The target is a stress-response A/B barrel domain-containing protein from leotiomyceta, possibly just one domain of it.

Target sequence: MPVYHVVLFKLKPDVTAQQVDNWREMVLAMHGQVPGLLKISFGEPLPITASRAQGFNIGIVAILDKADTIPIYATHSAHQPVMKMRQELCTDSLAYDMEFES

Starting nanobody, numbered sequentially: QVQLQESGGGLVQAGGSLRLSCAASRSLPSGYVMNWYRQPPGMQRELVATITDGGSTYYADSVKGRFTISRDRARNTVYLQMNSLKPEDTGVYYCNAASYNFITDEPSYYWGQGTQVTVSS

Backbone model:
Amino acid sequence: MPVYHVVLFKLKPDVTAQQVDNWREMVLAMHGQVPGLLKISFGEPLPITASRAQGFNIGIVAILDKADTIPIYATHSAHQPVMKMRQELCTDSLAYDMEFES
Amino acid sequence: QVQLQESGGGLVQAGGSLRLSCAASRSLPSGYVMNWYRQPPGMQRELVATITDGGSTYYADSVKGRFTISRDRARNTVYLQMNSLKPEDTGVYYCNAASYNFITDEPSYYWGQGTQVTVSS
């Protein structure tokens, strides 16, 4: 059963658009490197519902082939610089992993 | 702390087989991913095979269908069965245990010292 790996982030106030773009490119580059990572997206809240985002202003949604891929994803070498960038750029994160039928 | 020890390497003719073993000094906590890496002569270390705590397996394209990773939990040992060996499979094979602490956002890795595999033509 595949998994949505959903992580929302709050950026630090002084983060630049270039820093976000660099981080986006690192995130997207994990696709094709991490076994079982089927799709990954990086984005901002849509304006129509942004008031409901509770201050989270970056989201990552990954599709993993199964829950057992989560530890592979988390420990993969391509993931480590992504996490370092997250730690540098963000004040907070919220993770929510859920199975879904495809 | 966990110590990993590889064994089973050696010299083998192309087309032959070897079985590598990776013994852990104690039972690993749940959630550890076990990996085999190899370092060909003069090249960077590359991932070869993975087995998760849940039993899922993944293989590099270059070894798929020829190599099989497996686990014996009672012996705290992970195996790599290598069939149809080719000269390009030559290198030092390393066992690796990896985990991620989702509270602290920190990875943890244990590495063995490696075992040499040499495949002659």

None of these binders has been made or assayed, so every structure and outcome here is a prediction.

## Step 1

Q: What happens when the binder takes Tyr58 to Leu in CDR2 and Tyr109 to Leu in CDR3?

A: The predicted effect is strongly negative, so the start remains the working design. Leucine keeps some packing but has no hydroxyl. Position 58 loses its hydrogen bonds to the target's Asp65 and Thr69, and position 109 those to Gln80 and the Thr75 backbone. These losses probably matter, though their shares cannot be separated.

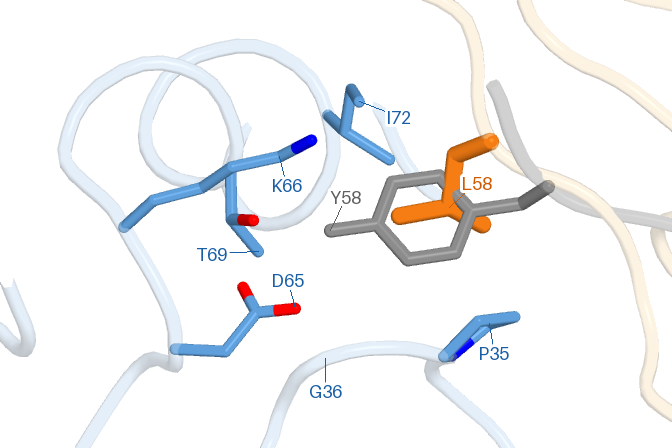
Tyr58 to Leu near Asp65, Thr69 and Ile72, with the old side chain gray, the new one orange and target residues blue. Dashes in these pictures mark polar contacts in a single prediction; the text follows the consensus of the predictions, so the two can differ.

## Step 2

Q: How do Thr52 to Ser and Ser56 to Thr fare in CDR2?

A: The pair outperforms in silico and enters the working design. Both positions still hydrogen-bond to the target's Asp68. Thr56 trades a hydrogen bond to target Lys66 for packing against it, and adds a backbone hydrogen bond to Asp68. Moving a methyl group from 52 to 56 may improve the fit around that acid.

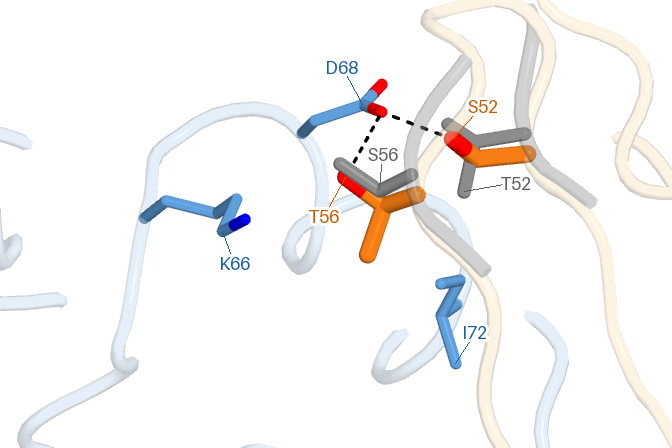
Thr52 to Ser and Ser56 to Thr beside target Lys66, Asp68 and Ile72.

## Step 3

Q: What comes of Val33 to Ile, Gly54 to Ile, Ser99 to Arg and Pro107 to Leu?

A: The set is computed to be unfavorable and is dropped. Leu107 touches more of the target, and Arg99 only grazes it. But Ile33 loses target Ile72, and the binder's backbone at 54 and 56 stops hydrogen-bonding to target Asp68. Extra bulk may unsettle CDR2.

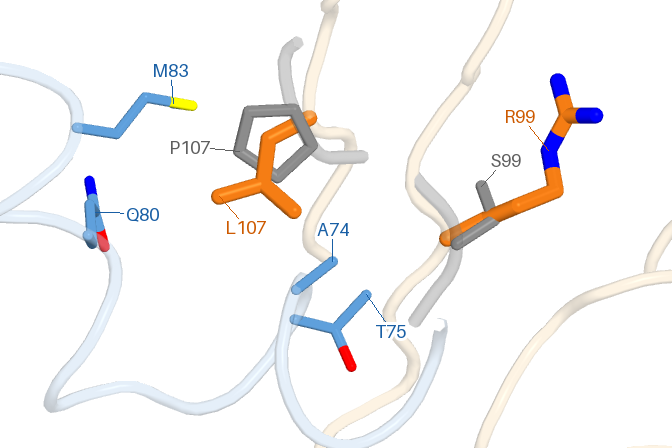
Pro107 to Leu and Ser99 to Arg near target Thr75, Gln80 and Met83.

## Step 4

Q: And Gly54 to Val, Tyr58 to Asn, Ser99 to Asp and Asp105 to Tyr?

A: This variant underperforms badly in silico and is discarded. No reliable binding arrangement emerges, so its contacts are unknown. It gives up the ring that lay against target Pro35, Gly36 and Ile72, and the charge that paired with target Arg86. Either could contribute.

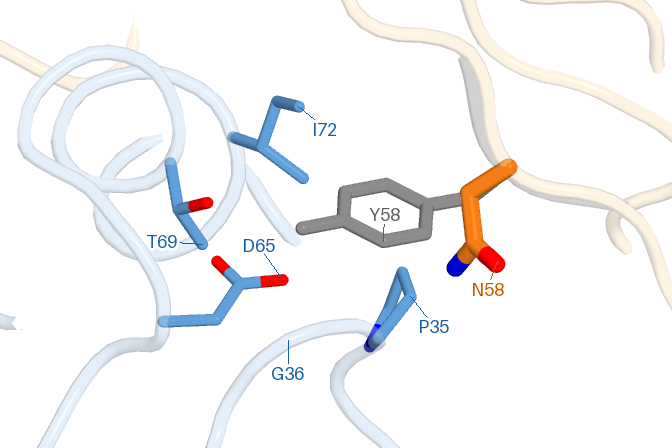
Tyr58 to Asn, overlaid on the earlier pose, near target Pro35, Asp65 and Ile72.

## Step 5

Q: What does Thr57 to Ala do in CDR2?

A: Its predicted effect is positive, and it is carried forward. Neither residue holds a lasting contact with the target. Elsewhere, packing on target Met83 passes from the binder's Tyr100 and Pro107 to Asp105, but the contacts do not explain the gain.

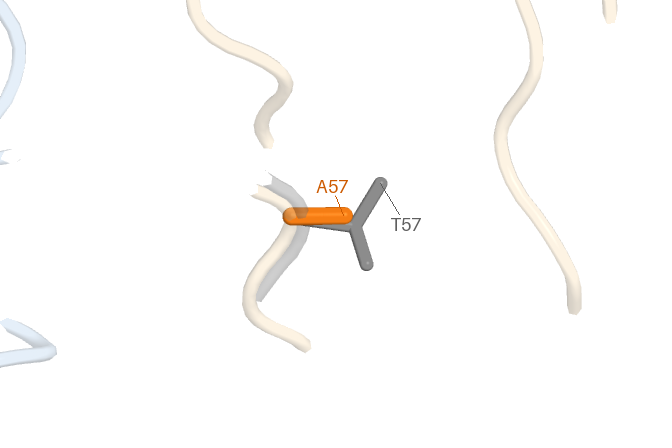
Thr57 to Ala, with no target residue near enough to draw.

## Step 6

Q: Does Tyr100 to Phe in CDR3 make a difference?

A: The computed effect is neutral, so Tyr100 stays. Both rings rest against the target's Ala74 and His79, which suggests the hydroxyl adds little.

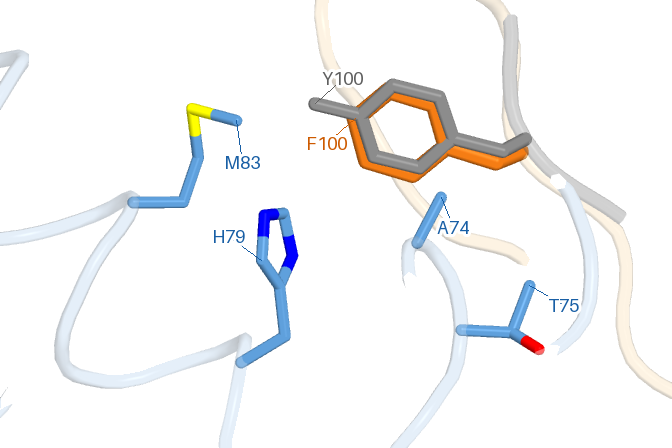
Tyr100 to Phe beside target Ala74 and His79.

## Step 7

Q: What if Tyr100 to Phe comes with Ser99 to Tyr, Phe102 to Tyr and Pro107 to Val?

A: The combination is computed to be favorable and becomes the working design. Phe100 keeps target Ala74 and exchanges His79 for Met83. Val107 adds target Thr75 to its contact with Gln80. Tyr102 still covers target Ile70 and Ala74, while Tyr99 only brushes Thr75. CDR3 may fit this helical surface more closely, but no single substitution can take the credit.

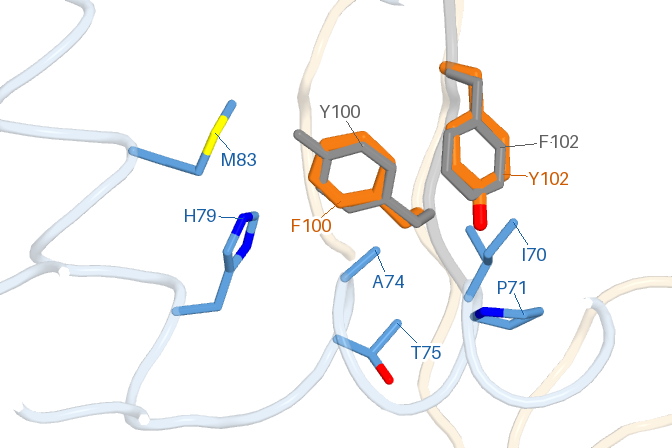
Tyr100 to Phe and Phe102 to Tyr near target Ile70, Ala74, His79 and Met83.

## Step 8

Q: What does reverting Tyr102 to Phe do?

A: It performs about equally in silico, and Tyr102 remains. Either ring covers the target's Ile70 and Ala74, so this nonpolar patch seems indifferent to the hydroxyl.

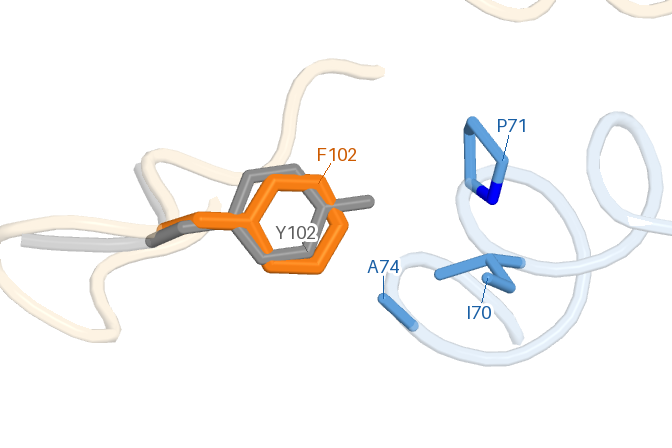
Tyr102 to Phe beside target Ile70 and Ala74.

## Step 9

Q: How does Ala98 to Ile fare in CDR3?

A: The predicted effect is negative, so alanine stays. Ile98 still touches target Thr75, but the binder's Val107 loses Thr75 and Gln80, and Tyr109 loses its hydrogen bond to the Thr75 backbone. The larger, branched side chain probably props its neighbors away from the helix.

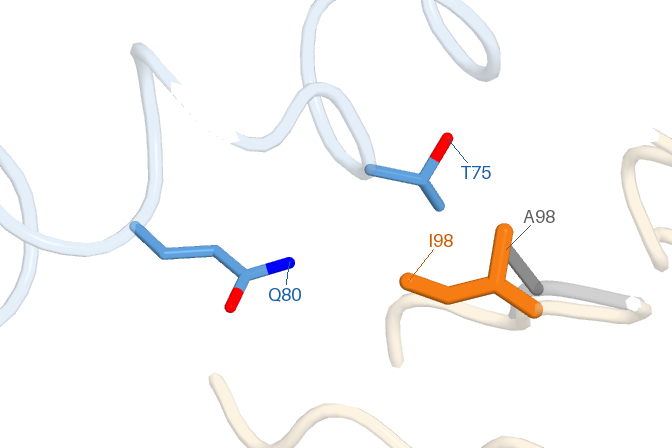
Ala98 to Ile near target Thr75 and Gln80.

## Step 10

Q: What about Val33 to Ala in CDR1?

A: It underperforms in silico and is not kept. Valine spans the target's Pro71 and Ile72, whereas alanine reaches only Ile72. New CDR2 backbone and side-chain contacts with target Asp68 apparently cannot offset the lost nonpolar packing.

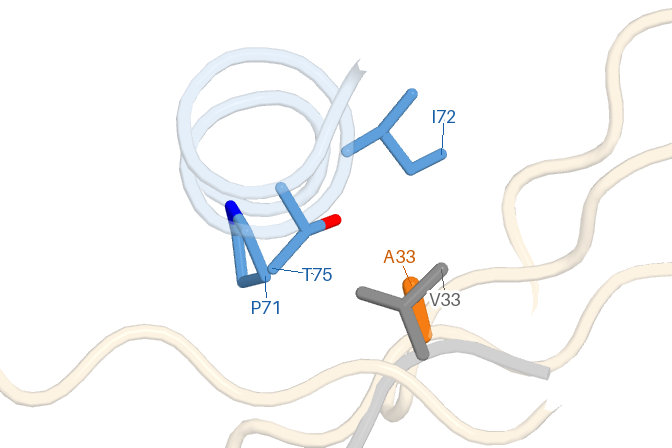
Val33 to Ala beside target Pro71 and Ile72.

## Step 11

Q: What follows from Gly55 to Arg in CDR2?

A: Little changes in the prediction, and Gly55 is retained. Arginine could in principle form a salt bridge with target Asp68, but like glycine it only skims that residue.

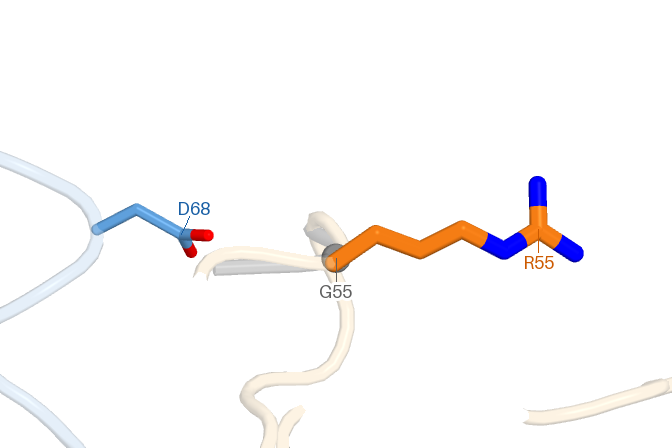
Gly55 to Arg near target Asp68.

## Step 12

Q: How do Gly55 to Val, Tyr58 to Phe, Ala98 to Leu and Tyr102 to Ile work together?

A: They are computed to be highly unfavorable and are dropped. The binder cannot be placed with confidence. Phe58 lacks the hydroxyl that bonded to target Asp65 and Thr69, and Leu98 may crowd target Thr75 as isoleucine seemed to, but the cause remains uncertain.

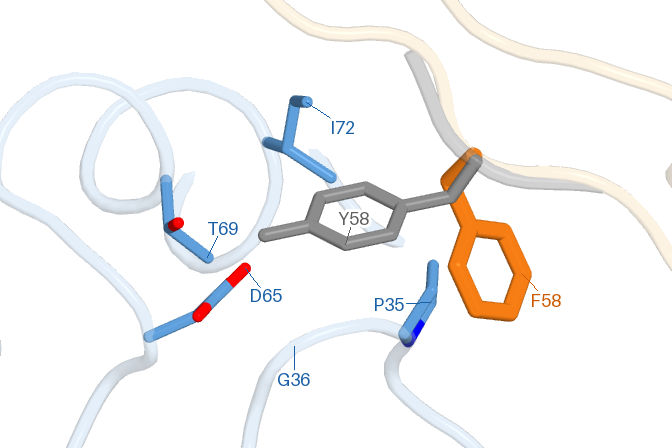
Tyr58 to Phe, overlaid on the earlier pose, near target Asp65, Thr69 and Ile72.

## Step 13

Q: What results from Phe100 to Val with Tyr102 to His?

A: The predicted effect is negative, and both original rings stay. Val100 touches target Ala74 and Thr75 but no longer reaches Met83. His102 loses steady contact with the target, including Ile70 and Ala74. This surface probably prefers larger, less polar rings.

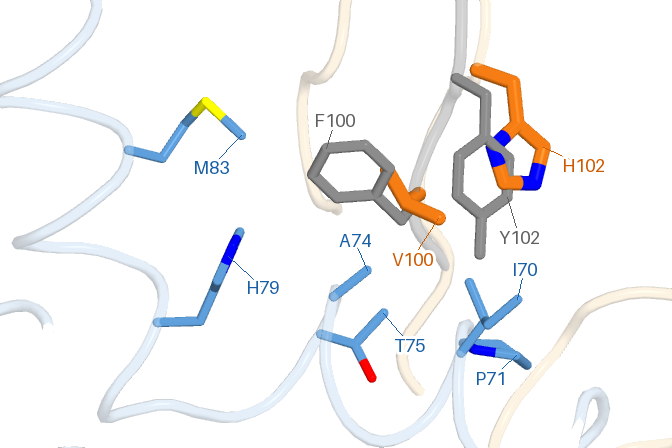
Phe100 to Val and Tyr102 to His near target Ile70, Ala74 and Met83.

## Step 14

Q: And Ser52 to Lys, Gly55 to Glu, Tyr99 to Asn and Asp105 to Asn?

A: The set underperforms by a wide margin in silico and is discarded. The binder shifts, and its Val33 and Thr50 come off target Ile72. Lys52 loses serine's hydrogen bond to target Asp68, despite its complementary charge, perhaps because it is too long. Neutral Asn105 touches target Arg86 without a salt bridge, while Glu55 and Asn99 make little or no contact.

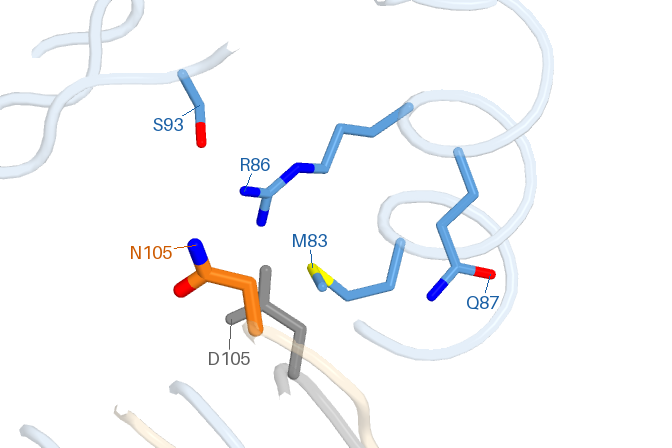
Asp105 to Asn near target Met83 and Arg86.

## Step 15

Q: What do Val33 to Phe, Gly54 to Lys, Ala98 to Glu and Tyr102 to Arg produce?

A: Their predicted effect is severely negative, so none is adopted. No dependable model of the complex results. Bulk beside target Pro71 and Thr75, or charge against nonpolar Ile70 and Ala74, could be responsible.

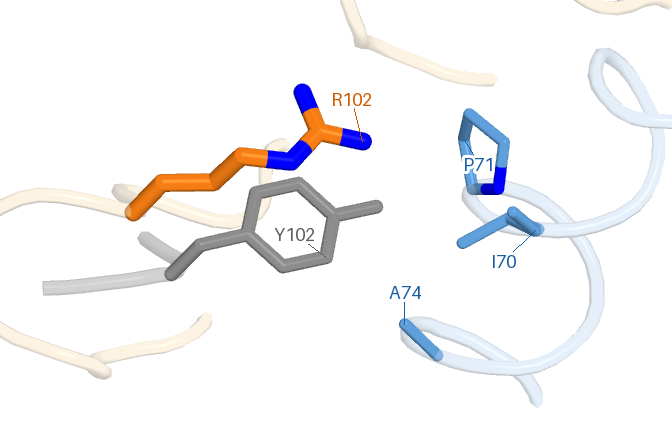
Tyr102 to Arg, overlaid on the earlier pose, near target Ile70 and Ala74.

## Step 16

Q: What happens on reverting Ser52 to Thr, Tyr99 to Ser, Phe100 to Tyr and Tyr102 to Phe?

A: The combination is computed to be strongly unfavorable, and the working design stands. Thr52 still bonds to target Asp68, and Tyr100 keeps Ala74 and Met83. Phe102 loses target Ala74, while the binder's Tyr58 and Asp105 lose packing on Thr69 and Met83, respectively. These modest changes hardly explain so large a drop. Since the ring swaps were neutral singly, position 52, position 99 or the combination may matter.

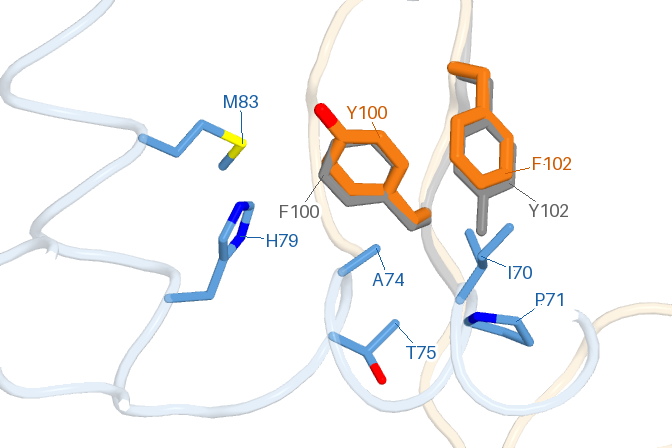
Phe100 to Tyr and Tyr102 to Phe near target Ile70, Ala74 and Met83.

## What the target wants

The best design carries the substitutions of steps 2, 5 and 7. It far outperforms the start in silico, with a confidently modelled interface.

Final sequence: QVQLQESGGGLVQAGGSLRLSCAASRSLPSGYVMNWYRQPPGMQRELVATISDGGTAYYADSVKGRFTISRDRARNTVYLQMNSLKPEDTGVYYCNAAYFNYITDEVSYYWGQGTQVTVSS

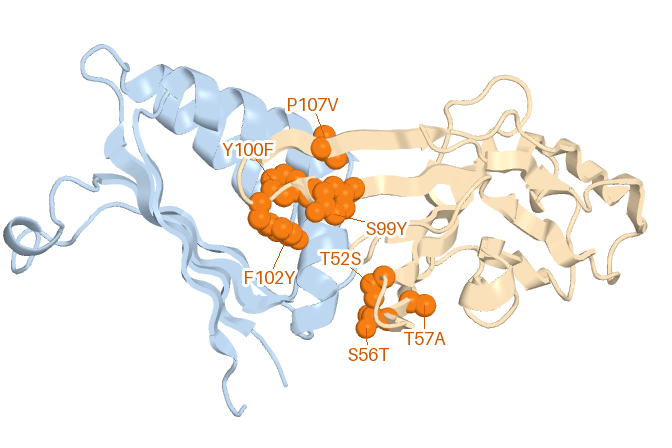
The final complex, with the target pale blue, the binder pale orange and side chains that differ from the start as orange spheres.

Around the target's Asp68, the predictions favor small hydroxyl-bearing binder residues, Ser52 and Thr56. Nearby, the binder's Val33 covers Pro71 and joins Thr50 on Ile72. Tyr58 supplies both a ring for packing and a hydroxyl for target Asp65 and Thr69.

In CDR3, the predictions favor Phe or Tyr at 100 and 102, over target Ile70, Ala74 and Met83. Small Ala98 appears to leave room for Val107 and Tyr109 against target Thr75 and Gln80, and acidic Asp105 pairs with target Arg86. Ala57 and Tyr99 belong to the favored design despite little or no contact.

The clearest things to avoid are shrinking Val33 and enlarging Ala98. On evidence from combined substitutions only, the predictions also disfavor replacing Tyr58 or Tyr109, removing the charge at 105, putting bulk at 52 or 54, and giving up the benzene rings at 100 and 102.